Designing a minibinder against a Ktedonobacterales flavoprotein

A helical histidine stood out in the site on this Ktedonobacterales flavoprotein, among prolines, phenylalanines and small polar residues. The starting design was a 63-residue minibinder. All structures and binding outcomes below were computed, and none was measured.

Target sequence: MTEEITKRVIYHIVCAAPPAQDVQAFVHLAQAAGWDVCLIATPHAKSFIDGQYLEQLTGHPVRSEFKPIGTTDIFPKMDAMVIAPMTLNTTTKWAQGHADTLALSQLCKGLGLGLPIVAAPCITGPFSRHPAFSPSIALLREYGVKVLYDPERYPAPQIVPWPSILEALNAAASYGPAASF

Starting binder sequence: MKKFDDLTYEEKLELFEEFKSYPDNFYIFQKKLKEKYGEDASEKFFKFIAENGLTEYIEKYDD

Predicted structure:
Amino acid sequence: MTEEITKRVIYHIVCAAPPAQDVQAFVHLAQAAGWDVCLIATPHAKSFIDGQYLEQLTGHPVRSEFKPIGTTDIFPKMDAMVIAPMTLNTTTKWAQGHADTLALSQLCKGLGLGLPIVAAPCITGPFSRHPAFSPSIALLREYGVKVLYDPERYPAPQIVPWPSILEALNAAASYGPAASF
Amino acid sequence: MKKFDDLTYEEKLELFEEFKSYPDNFYIFQKKLKEKYGEDASEKFFKFIAENGLTEYIEKYDD
């Protein structure tokens, strides 16, 4: 008789690019759509965000680092992922299976679990021309990641609009709210 | 109220020099820009630095 109805959980990975300053806009949209949002920032992304404000908004601390052994993990289990903005560093490392940061570890785990994942790159011109970038995007798409990249309409320092990211997420996660089965 | 687009090129370069003094707290600088020049000022500032070849300072933080 103790069945619980819980919100579906999204882990939102935030990389170090200017659109990180506006991640609260996505948090609002995702919460309005019924998602419980947990934010993970790459180490340098912490400079772009107000972690205390985002903790107040989401109800979860913004994480960036692995916890020491014996520390309680306070994030609920993830059901889907968004990475926005995504940098060159994270794109190439993720495509190659690097998992040596909290963000990369969770991204690699998300692929291993077969979760719906949406990615929105924000890449400067020179970085987007690096020979590893396009092949890494192709690998991520082959792995099942929905990569929203439209540099002609939304060149860096922009990404595709936050509502487009939520729309793609909801489409990828067509499964309804968590069932008691 | 003075908007970001009302700034001269030289004034925008002065903001870029100020930005460089916030290497670990970009969100504070971004918040100040929005308070002073409007909600779109931070986006316009980063567009300005991208258009003028000044992005190398941000690229060093790519992780």

In the starting model, binder helix 2 lay along target S47 to D50 and reached Q21 and D22. Helix 3 met target P18, Q21 and P157, while helix 4 and the acidic tail met T42, H44, T87 to N89, T124 and F127. Each step was compared with the baseline, the best design up to that point.

Step 1 was F46->N in binder helix 3, where the phenylalanine had packed against target P18 and P157. For predicted binding, the replacement was beneficial, and it entered the baseline. N46 kept only P157, but binder I49, A50 and Y57 now reached target P157, P155 and P18, respectively. Some contacts with target S47 and H44 lapsed. The gain may have come from the binder resettling, more than from asparagine itself.

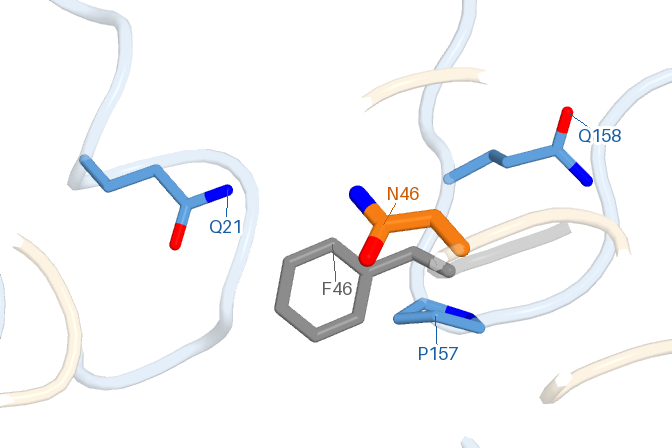
F46->N near target Q21, P157 and Q158, with the old binder laid onto the new pose, the old side chain gray, the new one orange and target residues blue. Dashes in these pictures mark polar contacts in a single prediction; the description keeps to bonds found in a majority of the models.

Step 2 was Q30->E/T55->I. Binder Q30, in helix 2, had rested on target Q21, and T55, in helix 4, had grazed T124, A156 and P157. The computed effect on binding was strongly unfavorable. No reliable pose emerged, so the added charge and the added bulk could not be judged separately.

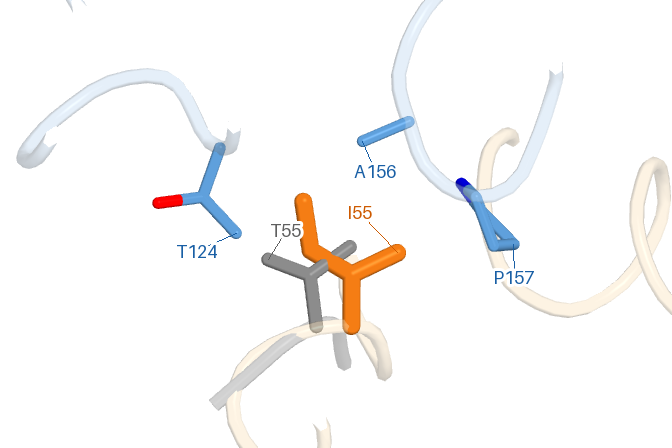
T55->I near target T124, A156 and P157.

Step 3, I58->E, changed a binder helix 4 residue that had packed against target P18, T124 and P157. It seemed to leave predicted affinity far lower. The variant could not be placed with confidence. A carboxylate would probably have shed water among those prolines without finding a compensating charge.

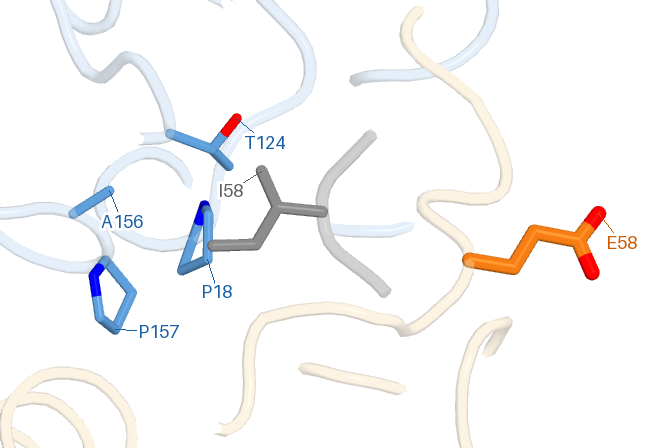
I58->E near target P18, T124, A156 and P157, with the variant laid onto the earlier pose.

Step 4 was Y57->R, also in binder helix 4, where the tyrosine had lain against target P18. For modelled binding, this was very harmful. The pose became uncertain, perhaps because a flexible, charged side chain was a poor substitute for a ring beside proline.

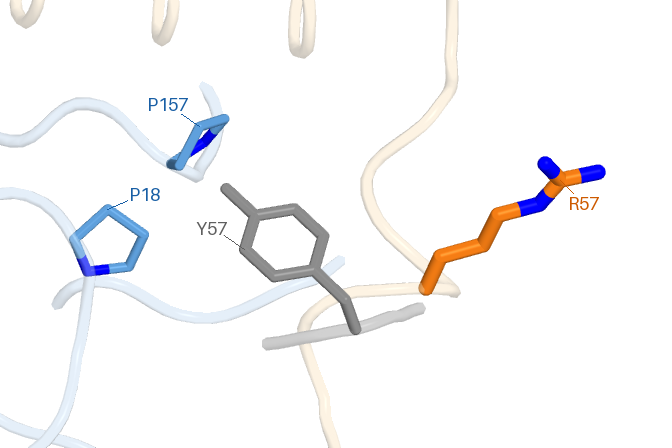
Y57->R near target P18 and P157.

Step 5 combined Y27->F/E59->K. Binder Y27, in helix 2, had covered target F48, I49 and D50, while E59, in helix 4, had hydrogen-bonded to T124 and touched F127. The predicted effect was strongly unfavorable, and no dependable pose was found. Reversing the charge beside T124 was a plausible cause, but the missing hydroxyl could also have mattered.

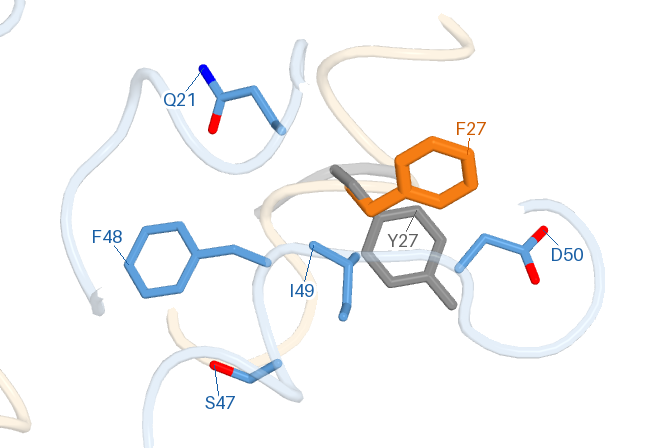
Y27->F near target Q21, S47, F48, I49 and D50.

Step 6 was Y57->M/D63->G. Binder Y57 had touched target P18, and the terminal D63 had hydrogen-bonded to T42 and the H44 backbone, with its own backbone bonding to N89 and T90. The pair appeared to leave computed affinity lower. Its placement was unresolved, and losing either the ring or the carboxylate could have been responsible.

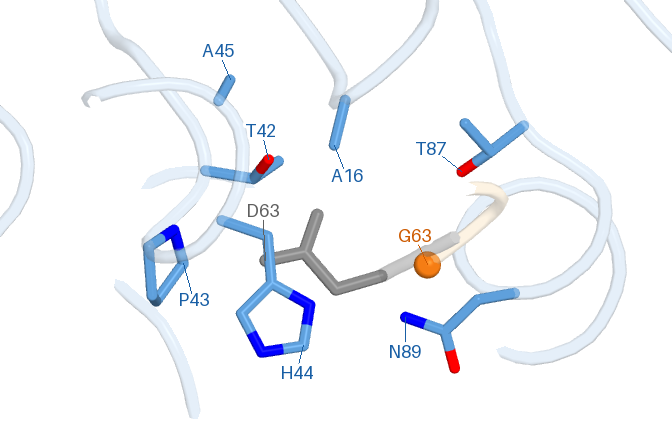
D63->G near target A16, T42, P43, H44, A45, T87 and N89.

Step 7 was Q30->R/N46->M, at binder residues that had touched target Q21 and P157, respectively. For predicted binding, the pair was harmful. R30 hydrogen-bonded to the Q21 backbone and M46 reached both P18 and P157, but the salt bridge from binder K34 to target D22 disappeared. These contacts did not clearly explain the decline.

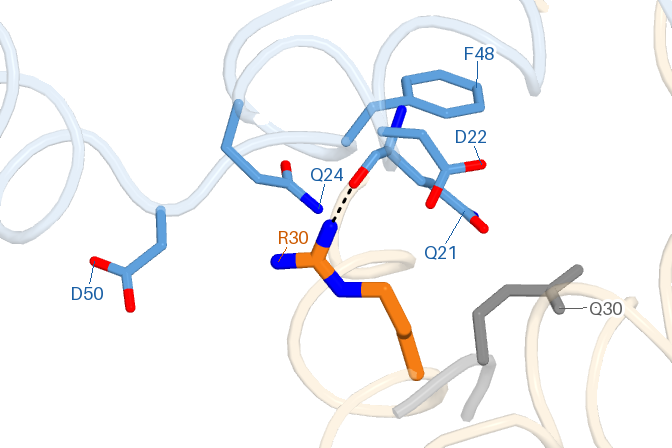
Q30->R near target Q21, D22, Q24, F48 and D50.

Step 8 was A50->Y in binder helix 3, where the alanine had touched only target P155. The computed effect was strongly favorable, and the variant became the baseline. Y50 packed against target P18, T124, A156 and P157, suggesting that its broad ring filled space alanine had left empty. Binder N46 reached P18, Y27 regained its backbone bond to S47, and Y61 returned to H44. The K34 salt bridge and the proline contacts of binder I49 and Y57 were lost, so those seemed dispensable in this pose.

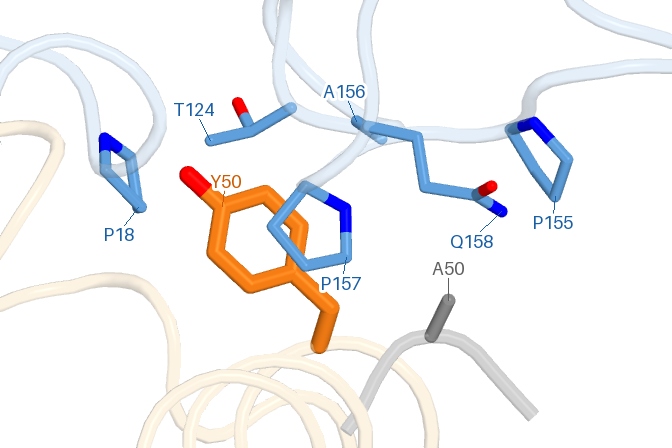
A50->Y near target P18, T124, P155, A156, P157 and Q158.

Step 9, Y50->V, exchanged the binder ring lying against target P18, T124, A156 and P157 for a branched side chain. It seemed to leave predicted affinity much lower, with no trustworthy pose. Valine was probably too short to span that patch, and it is also less suited to helices.

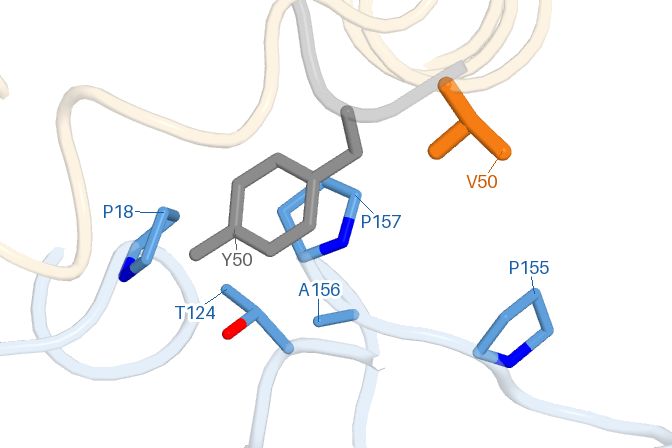
Y50->V near target P18, T124, P155, A156 and P157.

Step 10 was S42->G/K60->Y. Binder S42, in helix 3, had hydrogen-bonded to target Q21, and K60, in helix 4, had only brushed H44. For modelled binding, the pair was very harmful. No convincing pose remained. Glycine removed a hydroxyl and may have loosened the helix, or the tyrosine may have crowded the interface.

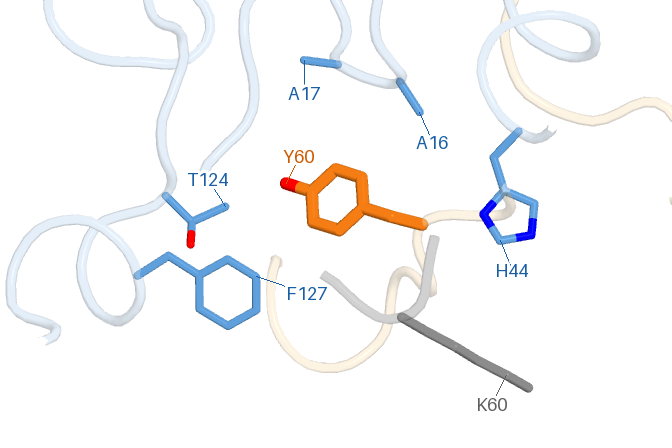
K60->Y near target A16, A17, H44, T124 and F127, with the variant laid onto the earlier pose.

Step 11 was D62->Y in the binder tail, where the aspartate had touched target T87 and F127 and formed hydrogen bonds with N89. The predicted effect was strongly unfavorable. Y62 kept only F127, and binder E59 lost its hold on T124, although D63 gained a backbone bond to N89. A compact carboxylate likely suited the backbone amide there far better than a bulky ring.

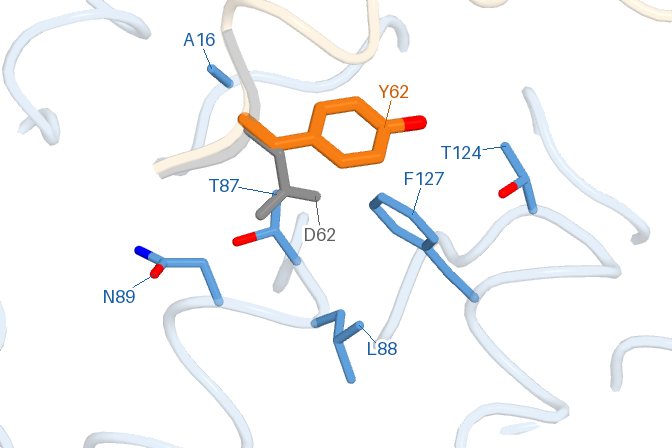
D62->Y near target A16, T87, L88, N89, T124 and F127.

Step 12, Y50->M, returned to the binder tyrosine on target P18, T124, A156 and P157. It appeared to leave computed affinity far lower. M50 touched only P157, and binder N46 lost P18, while I58 moved onto T124 and P157. Together with alanine and valine, this suggested that the patch called for a broad ring and that nonpolar character alone was insufficient.

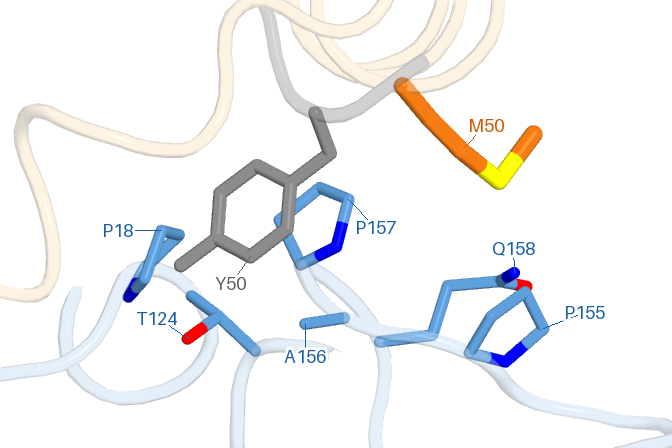
Y50->M near target P18, T124, P155, A156, P157 and Q158.

Step 13 was Y27->W/N46->Y. Binder Y27 had lain over target F48, I49 and D50 with a backbone bond to S47, and N46 had touched P18 and P157. For predicted binding, the pair was highly beneficial, and both replacements joined the baseline. W27 gave up F48, kept the other contacts and added a hydrogen bond to the target I49 backbone, presumably through its indole NH. Y46 extended to Q21 while keeping both prolines, and binder F26 regained its packing on S47. Either larger ring might have supplied the gain, since neither was tested alone.

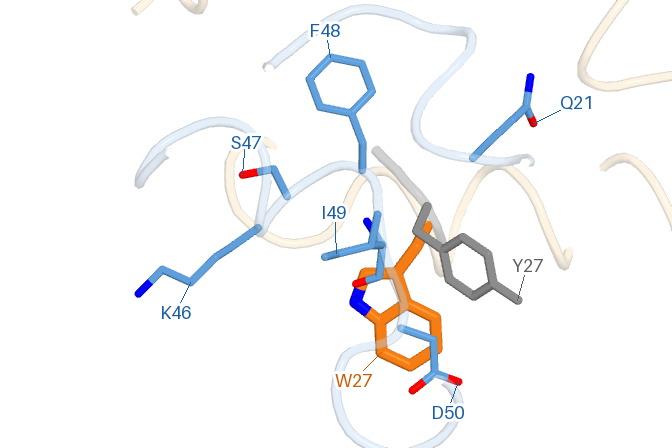
Y27->W near target Q21, K46, S47, F48, I49 and D50.

Step 14 was D24->E in a binder loop, where the aspartate had scarcely reached target S47. The computed effect was essentially null, and the baseline stood. E24 remained just as peripheral, and minor contacts shifted elsewhere. Keeping the same charge at the rim probably changed little.

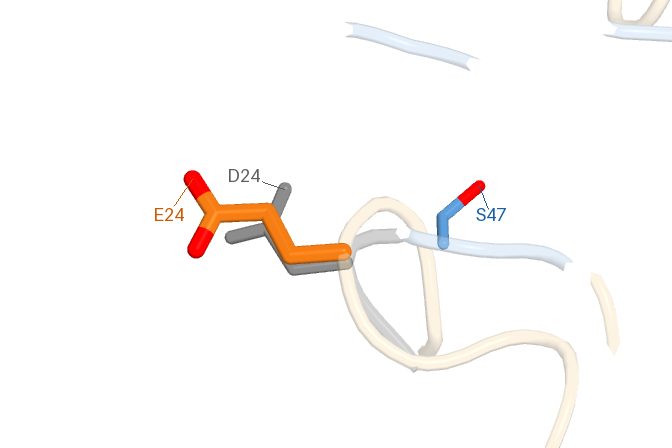
D24->E near target S47.

Step 15 was Y61->I in binder helix 4. The tyrosine had packed against target H44 and F48 and bonded to H44 through its backbone. This seemed to leave predicted affinity about where it was, and it was not carried forward. I61 preserved all those contacts, suggesting that the backbone and some nonpolar bulk sufficed.

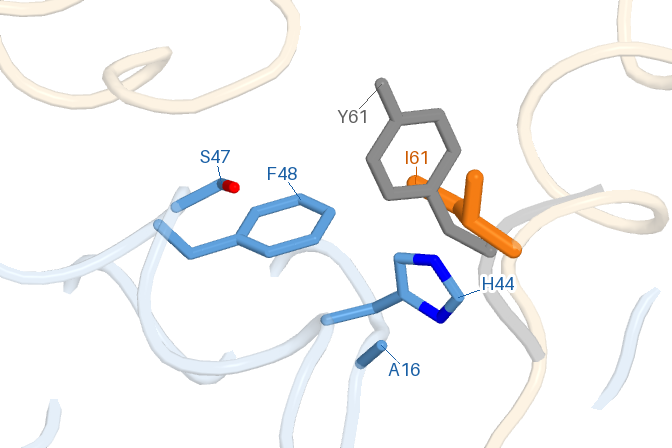
Y61->I near target A16, H44, S47 and F48.

Step 16 was F26->Q/D63->V. Binder F26, in helix 2, had packed against target S47 and F48, and D63 had hydrogen-bonded to T42 and the H44 backbone. For modelled binding, the pair was very harmful. Q26 kept F48 and its backbone bond to S47 but no longer packed on the serine. V63 touched H44 without either hydrogen bond, and the backbone bonds of binder P23 and Y61 also vanished. The lost carboxylate was a likely contributor, though its share could not be separated from that of the lost ring.

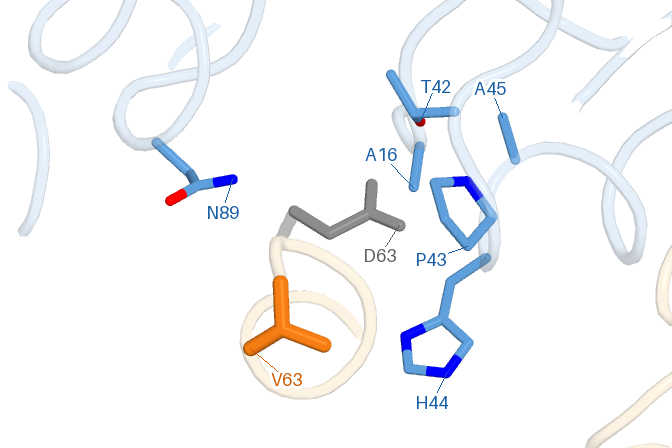
D63->V near target A16, T42, P43, H44, A45 and N89.

The best design came from step 13 and differed from the start by Y27->W/F46->Y/A50->Y. It was predicted to bind far better than the starting design, with a confidently modelled interface.

Final binder sequence: MKKFDDLTYEEKLELFEEFKSYPDNFWIFQKKLKEKYGEDASEKFYKFIYENGLTEYIEKYDD

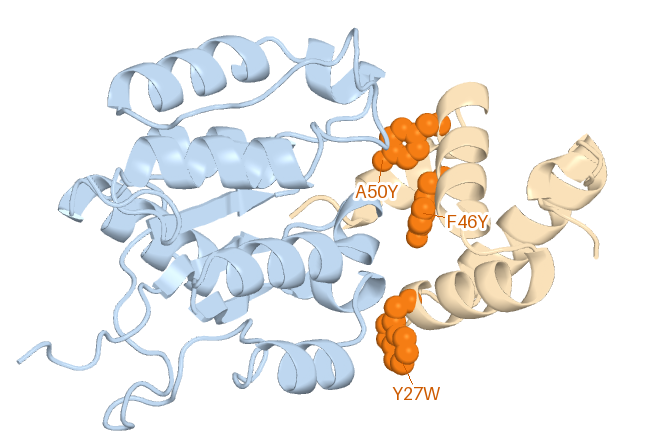
The final complex, with the target pale blue, the binder pale orange and side chains that differ from the start as orange spheres.

Overall, the predictions favored aromatic cover over target P18 and P157. The clearest case was tyrosine at binder position 50, where alanine, valine and methionine all fared much worse. Tyrosine at 46 and tryptophan at 27 were favored as a pair, with W27 and F26 holding the target's S47 to D50 stretch through packing and backbone bonds.

The predictions also favored a small acidic residue at binder 62, beside target T87 to N89. Less certainly, because they were changed only in pairs, they favored keeping binder D63 by target T42 and H44, E59 by T124, and Q30 and S42 by Q21. Binder position 24 accepted either acid, and 61 accepted tyrosine or isoleucine. The changes to avoid were arginine at 57 or glutamate at 58, near the target prolines, a bulky ring at 62, and loss of the ring at 50.